A binder at this site on the DUF1643 domain-containing protein faces a mixed chemical problem. The surface is mostly loops, where hydrophobic side chains lie among lysines and exposed backbone groups. Covering the oily parts is generally favorable, but polar groups that lose their water need new partners.

Target sequence: MKQGAVFDSEKKYRYLLTRKWDLTLPKLLYIMLNPSTANEVLEDQTSRQCLYFANKFKYGSLEVVNLYSLISTNPKRLKESLIDPVGPETDKYIVEAALRADRVVIAWGEKHFFNKRDKQVMELLRSERIGLFCLKKAKSGQPRHPSRLGHDINELINFE

Starting minibinder, 68 residues: MTDEEIIELLKEEAKRRGIEVKEIDAILDFGEIQMISFESKEGDIYHGFFDVKEEKITDINLMKKAER

Predicted starting complex, target first:
Amino acid sequence: MKQGAVFDSEKKYRYLLTRKWDLTLPKLLYIMLNPSTANEVLEDQTSRQCLYFANKFKYGSLEVVNLYSLISTNPKRLKESLIDPVGPETDKYIVEAALRADRVVIAWGEKHFFNKRDKQVMELLRSERIGLFCLKKAKSGQPRHPSRLGHDINELINFE
Amino acid sequence: MTDEEIIELLKEEAKRRGIEVKEIDAILDFGEIQMISFESKEGDIYHGFFDVKEEKITDINLMKKAER
């Protein structure tokens, strides 16, 4: 199992998270809301669920990118008046990861208060002709985050 | 506390500081603190910070002024 992450030089942003376990199988990309941890790979519920579904659907690697790349850190750093939660290279990492993936899963959750950022990213991906899938749609129409999904989901569905 | 309740606290605190909230852009969960990115009626971009333990808005920072 090979693991990795890409950060900016000051460790304010995590642009990419990778896990590889079978390079003979396809690559899955998850696009989520924001990093849940400051580390490159942690045994949290989100990581466990992402790995579970990737294995269930016969993928051999996964990558994670986010709408917002700002990582969890001490409150003082978060309250800096000029800190940009998106991150200057976030769109670059999203597009490059989506282009190398065999399947792109959007899973940023059902919070209703990111109206512009999700649309910006979806437009960017559509301009690259990248098809979008999800595990499940919320009633709001947003793609559900993996952390609370049951393991009875048997397929990725077209988001659009 | 629900996102809707946090937003109401933000609107109250913003009003005390002379800021009218027009639109919430994002609520980001960082564990002990949540960041709320929002746009004011004048188009300025702010970050509000909700302390999860104390259940109150502790800071509202101006990020970007609207162009004139």

All structures and binding outcomes here are computed, and none has been measured. Each step mutates the binder's parent sequence, meaning the best design so far, which changes only when a variant improves on it.

Step 1 is A26→Y + I27→L, in the binder loop where A26 packs against target Y68 and I27 against target F113. Built from the parent sequence, this variant is predicted to be the weaker binder. Y26 reaches target Y68 and P85, but L27 only grazes K111, and binder I24 shifts from target F113 to F114. Losing the F113 packing, along with binder E39's salt bridge to target K116, may explain the decline.

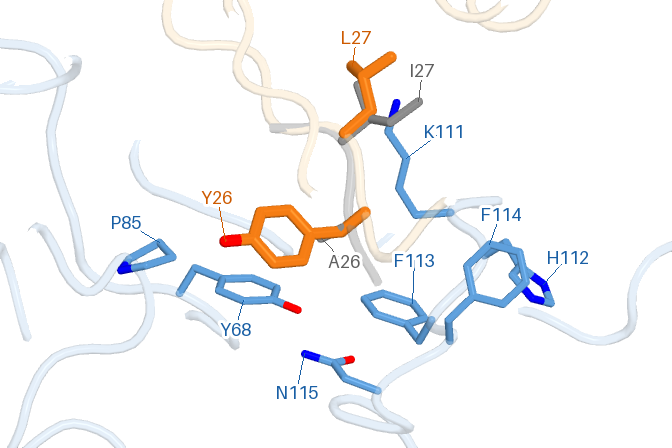
A26→Y + I27→L near target Y68, P85 and F113, with old side chains gray, new ones orange and target residues blue. Here and below, any dashes link polar atoms that lie close in one sampled model; the text follows the consensus of the predictions, so the two can differ.

Step 2 is F49→S + N61→E. On strand 3, F49 rests against target L78 and K79, while N61 on strand 4 hydrogen-bonds to the K79 backbone. The prediction reads as a large loss in affinity. S49 makes no lasting contact, E61 meets target L82, and binder T58 and D59 lose their polar links to K79. Removing the ring plausibly loosens this whole patch, though E61 may contribute.

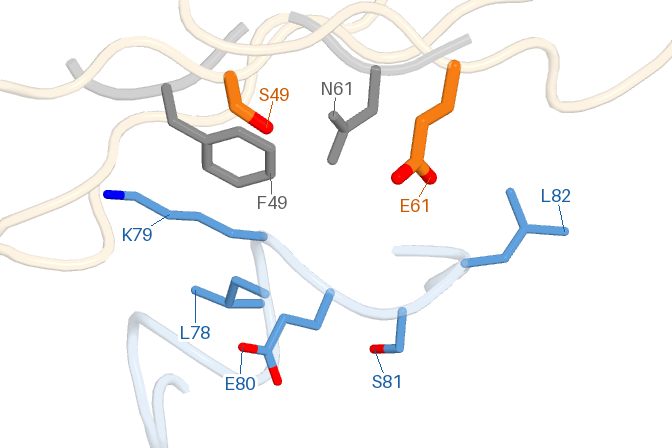
F49→S + N61→E beside target L78, K79 and L82.

Step 3, I33→K, changes a strand 2 residue nestled against target P75, L78 and K79. The modelled variant engages the target far less strongly than the parent sequence does. K33 finds no stable partner, and binder T58 loses its hydrogen bond to target K79. Lysine probably fits poorly because its charge is costly to bury and would lie near another lysine.

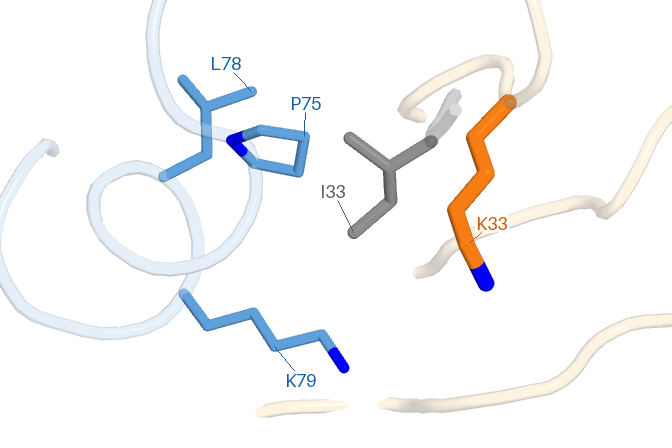
I33→K beside target P75, L78 and K79.

Step 4, F49→A + N61→I, replaces the ring on target L78 and K79 and the amide bonded to the K79 backbone. The pair counts as a large setback for predicted binding. The variant cannot be placed reliably on the target, so there are no new contacts to explain the result.

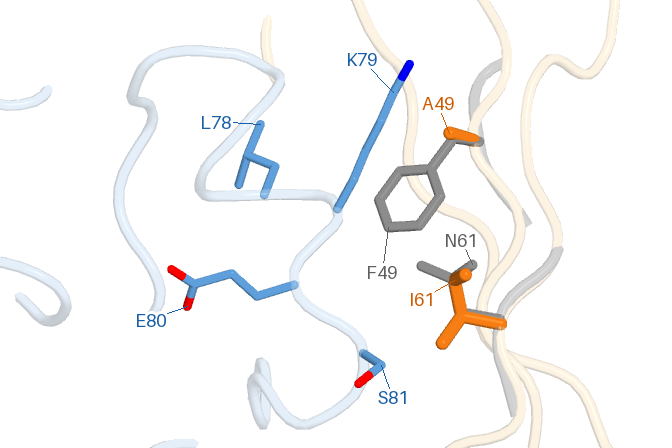
F49→A + N61→I laid onto the parent's pose, near target L78 and K79.

Step 5 is E23→Y + F30→V. E23 on strand 1 forms a salt bridge with target K116, and loop residue F30 covers target L70, I71, S72 and L78. When both mutations are introduced, the predicted complex is about as tight as before. Y23 lies against target F114, while V30 keeps only L78. A gain at one position might offset a loss at the other.

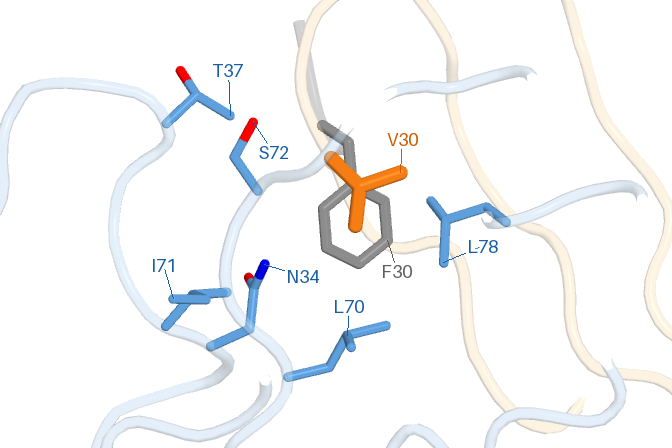
F30→V among target L70, I71, S72 and L78.

Step 6 is D25→F + F49→L. Loop residue D25 brushes target Y68 and F113 through K116, while F49 sits on L78 and K79. With these mutations, the complex is expected to form less readily. F25 packs against target K116 and L49 retains both neighbors, but binder T58 loses its bond to K79. Leucine may be an imperfect substitute for the ring, although the two effects are not separated.

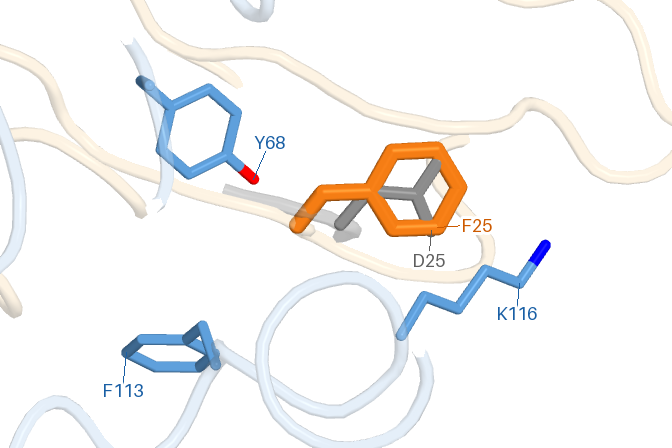
D25→F near target Y68, F113 and K116.

Step 7 is H47→R + N61→D. H47 on strand 3 touches target P85, and N61 bonds to the target K79 backbone. The variant is predicted to be neither stronger nor weaker than the parent sequence. R47 hydrogen-bonds to the backbone of target L78, K79 and S81, while D61 only skims L82. Arginine's new bonds may compensate for the donor removed at position 61.

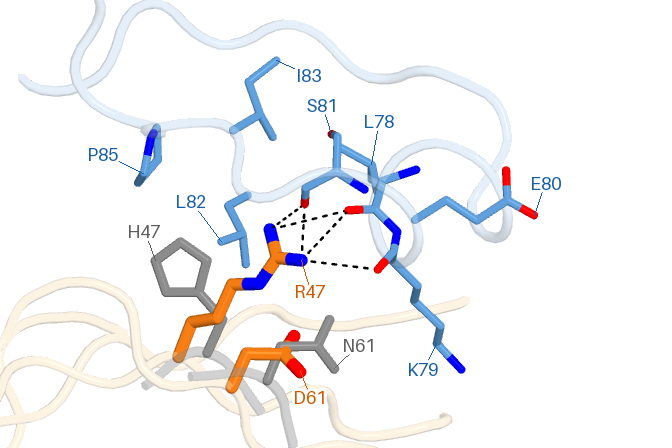
H47→R + N61→D near target L78, K79, S81 and P85.

Step 8, M63→Y, alters a strand 4 residue lying along target S81, L82 and I83. The computed verdict is a probable gain in affinity. Y63 packs against target L82, I83 and D84, and its broad, rigid ring may cover this loop better than flexible methionine does. Y63 is carried forward.

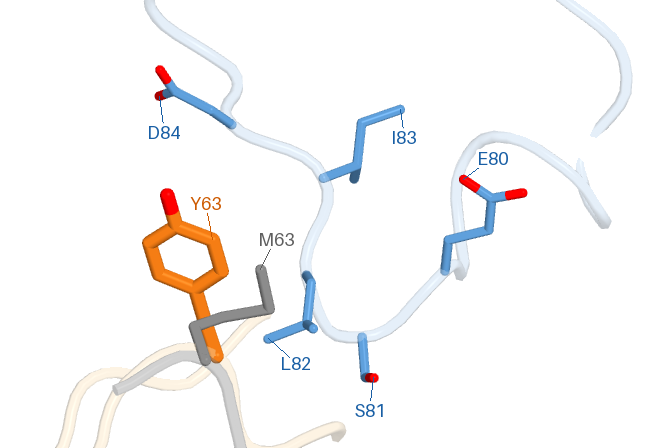
M63→Y along target S81, L82, I83 and D84.

Step 9 is E4→H + E23→L. E4 on helix 1 has no regular partner on the target, and E23 now leans on target F114. In the model, the variant engages the target about as strongly as the parent sequence does. H4 stays out of contact and L23 scarcely reaches F114, suggesting that neither position contributes much.

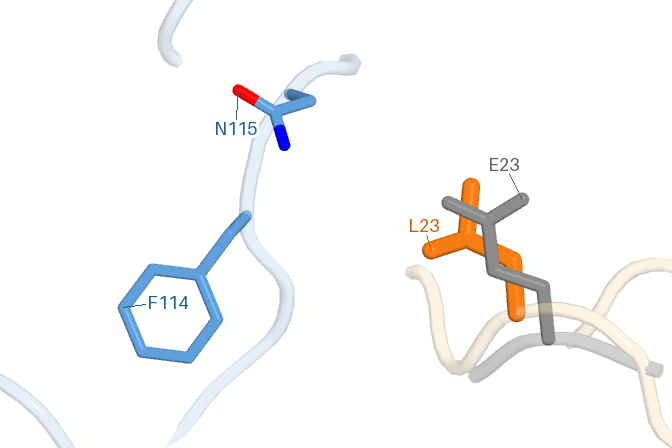
E23→L near target F114 and N115.

Step 10 is A26→V + L62→K. A26 contacts target Y68, and L62 on strand 4 grazes target S81. This pair comes out as a loss for predicted binding. V26 and K62 keep those same partners, binder D25 gains hydrogen bonds to target F114 and N115, and binder I33 loses target P75. These mixed changes do not clearly explain the outcome.

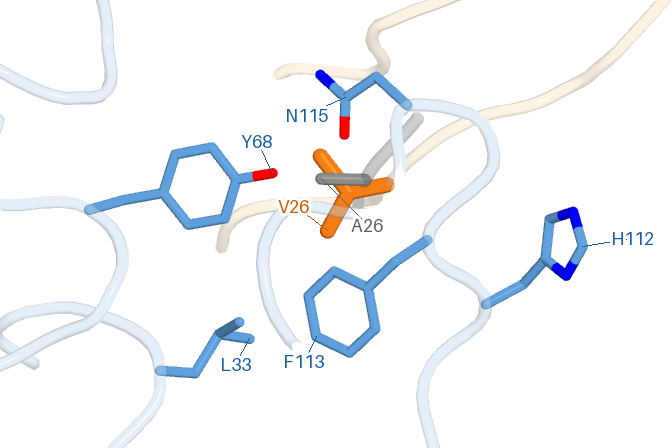
A26→V near target L33, Y68 and F113.

Step 11 is I24→Y + A26→V. I24 on strand 1 shares a backbone hydrogen bond with target F114, and A26 rests on target Y68. When the pair is introduced, the modelled complex is tighter. Y24 packs against target H112, and both new residues bond to H112 through their backbones. V26 now nestles among target L33, Y68, K111 and F113. Since V26 lacks this fit in step 10, tyrosine may help seat the loop. Both mutations join the parent sequence.

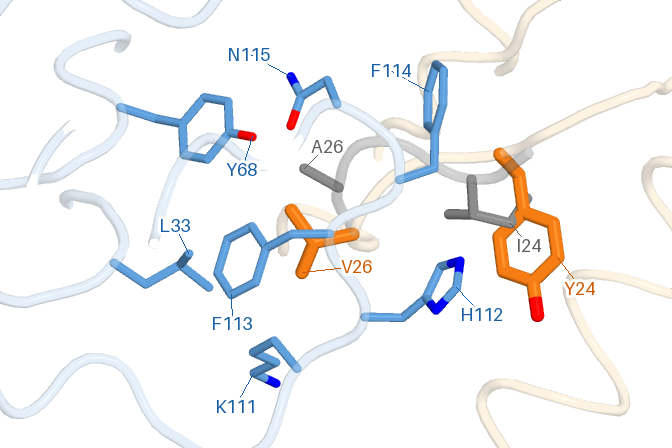
I24→Y + A26→V among target L33, Y68, H112 and F113.

Step 12 is Q34→K + H47→R. Q34 on strand 2 makes no sustained contact, and H47 now just brushes target I83 and P85. With these changes, the complex is predicted to form more readily. R47 hydrogen-bonds to the backbone of target S81 and I83, while K34 remains unengaged. Binder D3 gains a salt bridge to target K111, though binder Y63 keeps only target L82. Arginine's suitability for backbone carbonyls is a plausible reason, but its effect is not isolated. Both mutations are kept.

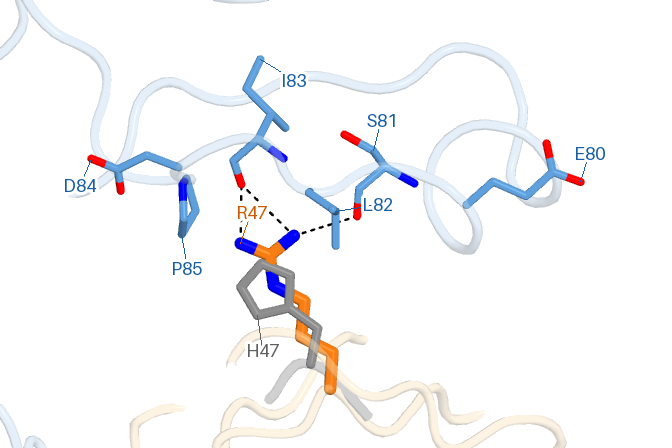
H47→R beside target S81, I83 and P85.

Step 13 is E23→L + V26→M. E23 touches target F114, and V26 fills the space among target L33, Y68, K111 and F113. Against the parent sequence, this variant is predicted to be much the weaker binder. L23 still meets F114, but M26 loses target Y68 and the backbone bond to H112. Given the tolerance of L23 in step 9, methionine's length is the likelier problem.

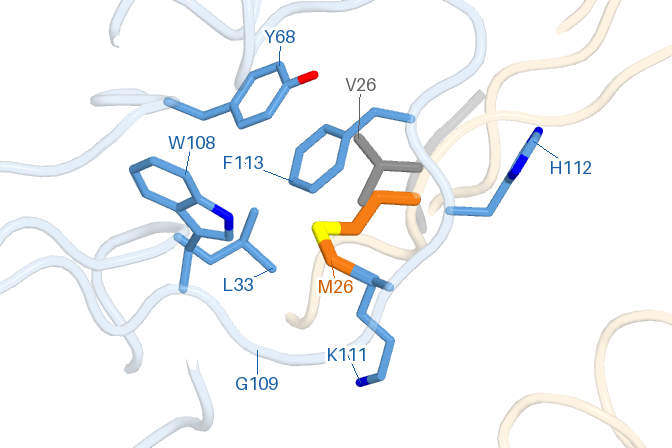
V26→M among target L33, Y68, K111 and F113.

Step 14 is F49→L + D59→A. F49 covers target L78 and K79, and D59 on strand 4 forms a salt bridge with that lysine. The calculation points to a large loss in affinity. L49 retains only K79, A59 falls out of contact, and binder T58 loses its hydrogen bond. Both the packing and the charge pairing around target K79 appear to suffer.

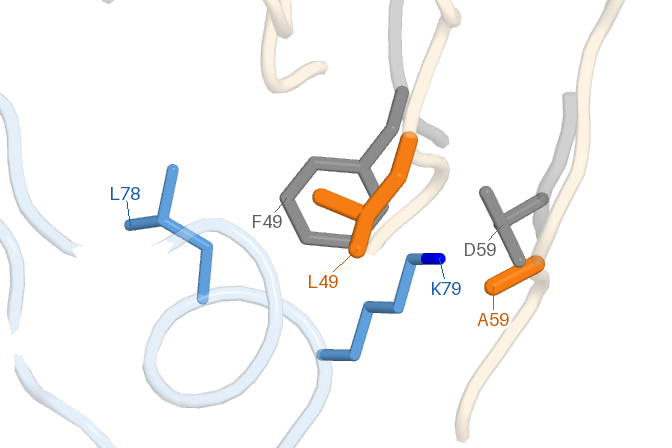
F49→L + D59→A beside target L78 and K79.

Step 15 is F30→Y + M35→V. F30 lies against target L70, I71 and L78, and M35 on strand 2 against target P85. The variant is expected to engage the target far less strongly than the parent sequence does. Y30 keeps the ring's partners and adds target S72, V35 trades P85 for L78, and binder I33 loses target K79. Burying a hydroxyl and uncovering P85 could each be costly.

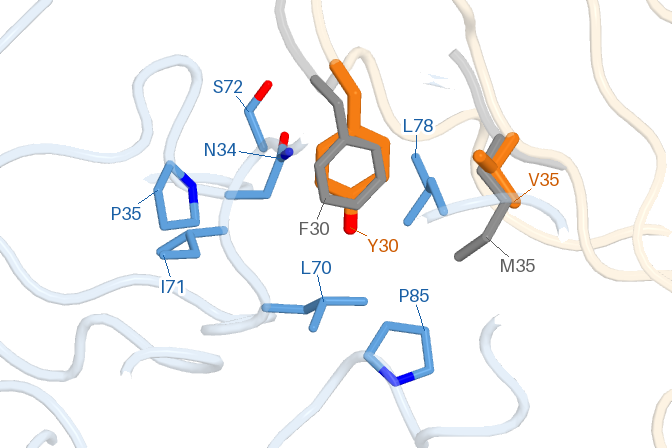
F30→Y + M35→V near target L70, S72, L78 and P85.

Step 16 is V26→W + L28→S. Both loop residues contact target L33 and Y68, with V26 also reaching K111 and F113, and L28 reaching N34 and P85. The pair rates as a heavy loss for predicted binding. W26 packs only against target K111, S28 hydrogen-bonds to N34, and binder F30 leaves target L70 and I71. Tryptophan is probably too bulky, and serine too small and polar, to preserve the loop's fit.

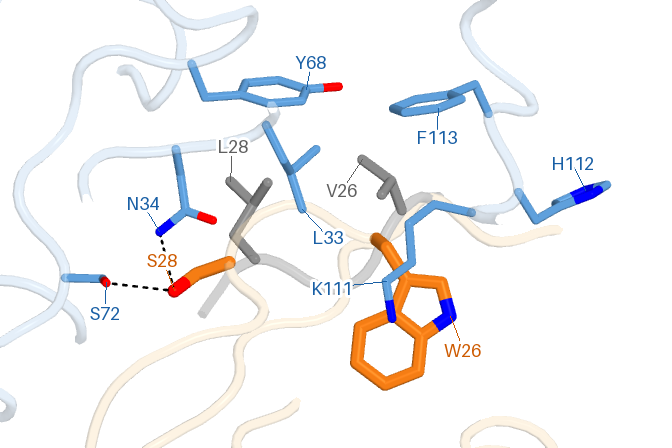
V26→W + L28→S near target L33, N34, Y68 and K111.

Step 17, Y24→I + Y63→M, restores two starting residues where the tyrosines touch target H112 and L82, respectively. When they are reintroduced, the computed complex is much weaker. M63 still meets L82, but I24 only skims target F114, and binder D25 loses its bonds to the target F114 and N115 backbone. This fits a role for Y24 in seating the loop, though step 8 suggests position 63 also contributes.

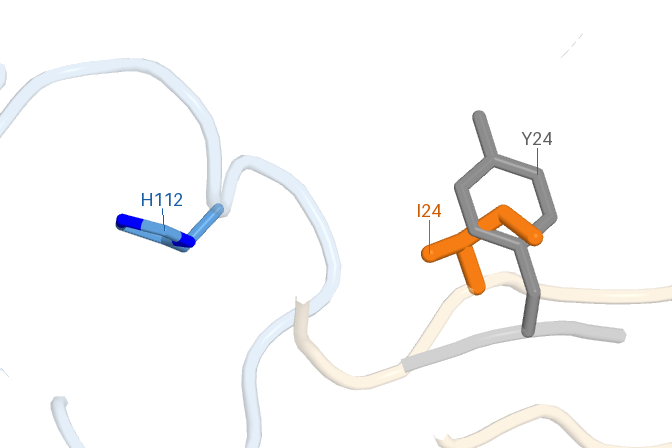
Y24→I beside target H112.

Step 18 is M35→V + E39→V, both on strand 2. M35 packs against target P85, and E39 lightly touches target F114. With these mutations, the complex is predicted to form less readily. V35 again moves to target L78, while V39 remains marginal. As in step 15, valine seems too short to reach P85.

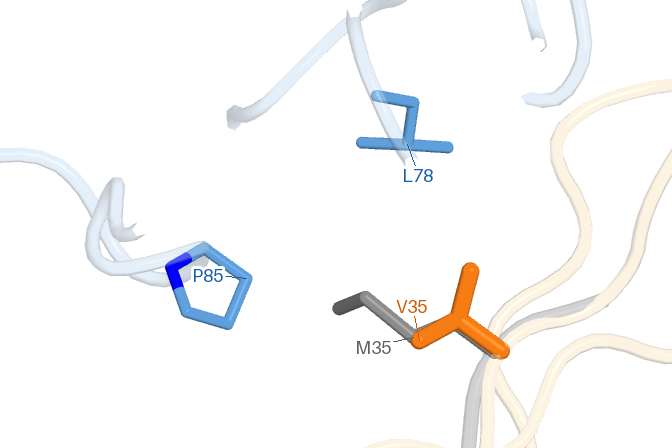
M35→V near target L78 and P85.

Step 19 is D25→Q + Y63→K. D25 hydrogen-bonds to target F114 and N115, and Y63 rests on target L82. The resulting variant is predicted to be a far weaker binder than the parent sequence. Both new residues keep those neighbors, but Q25 makes none of the hydrogen bonds. A short carboxylate probably suits this target loop better, and losing the ring at 63 may add to the cost.

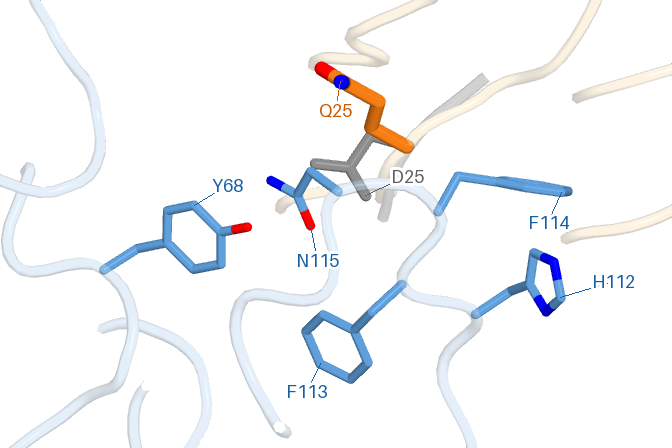
D25→Q beside target F114 and N115.

The best design overall comes from step 12. It carries I24→Y + A26→V + Q34→K + H47→R + M63→Y and is predicted to bind far better than the start, with a confidently modelled interface.

Final sequence: MTDEEIIELLKEEAKRRGIEVKEYDVILDFGEIKMISFESKEGDIYRGFFDVKEEKITDINLYKKAER

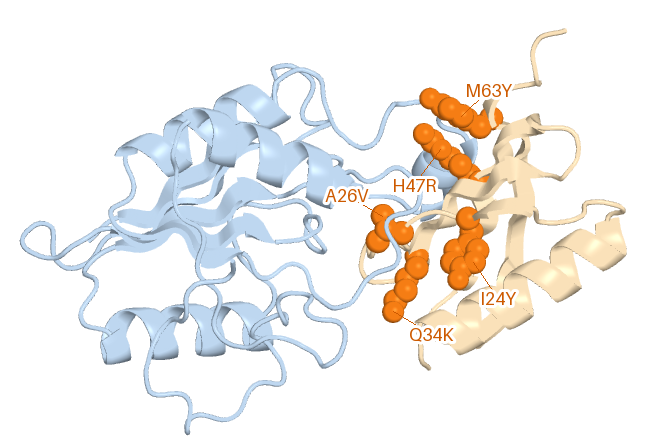
The final complex, with the target pale blue, the binder pale orange and side chains that differ from the start as orange spheres.

The predictions favor a binder with closely fitted hydrophobic side chains at its center: compact V26 and L28 against target L33 and Y68, F30 over target L70 and I71, I33 and F49 on the target helix at L78 and K79, and M35 long enough to reach target P85. Around these, they favor aromatic rings at binder positions 24 and 63, D25 and R47 as partners for the target's backbone, and T58, D59 and N61 around target K79. Binder positions 4 and 23 look tolerant.

The models disfavor lysine at 33 and variants with smaller residues at 49 or 35, large ones at 26, serine at 28, or no carboxylate at 25 or 59. Most of these lessons come from paired mutations, and context matters: V26 and R47 each accompany a predicted gain with one companion mutation but not with another.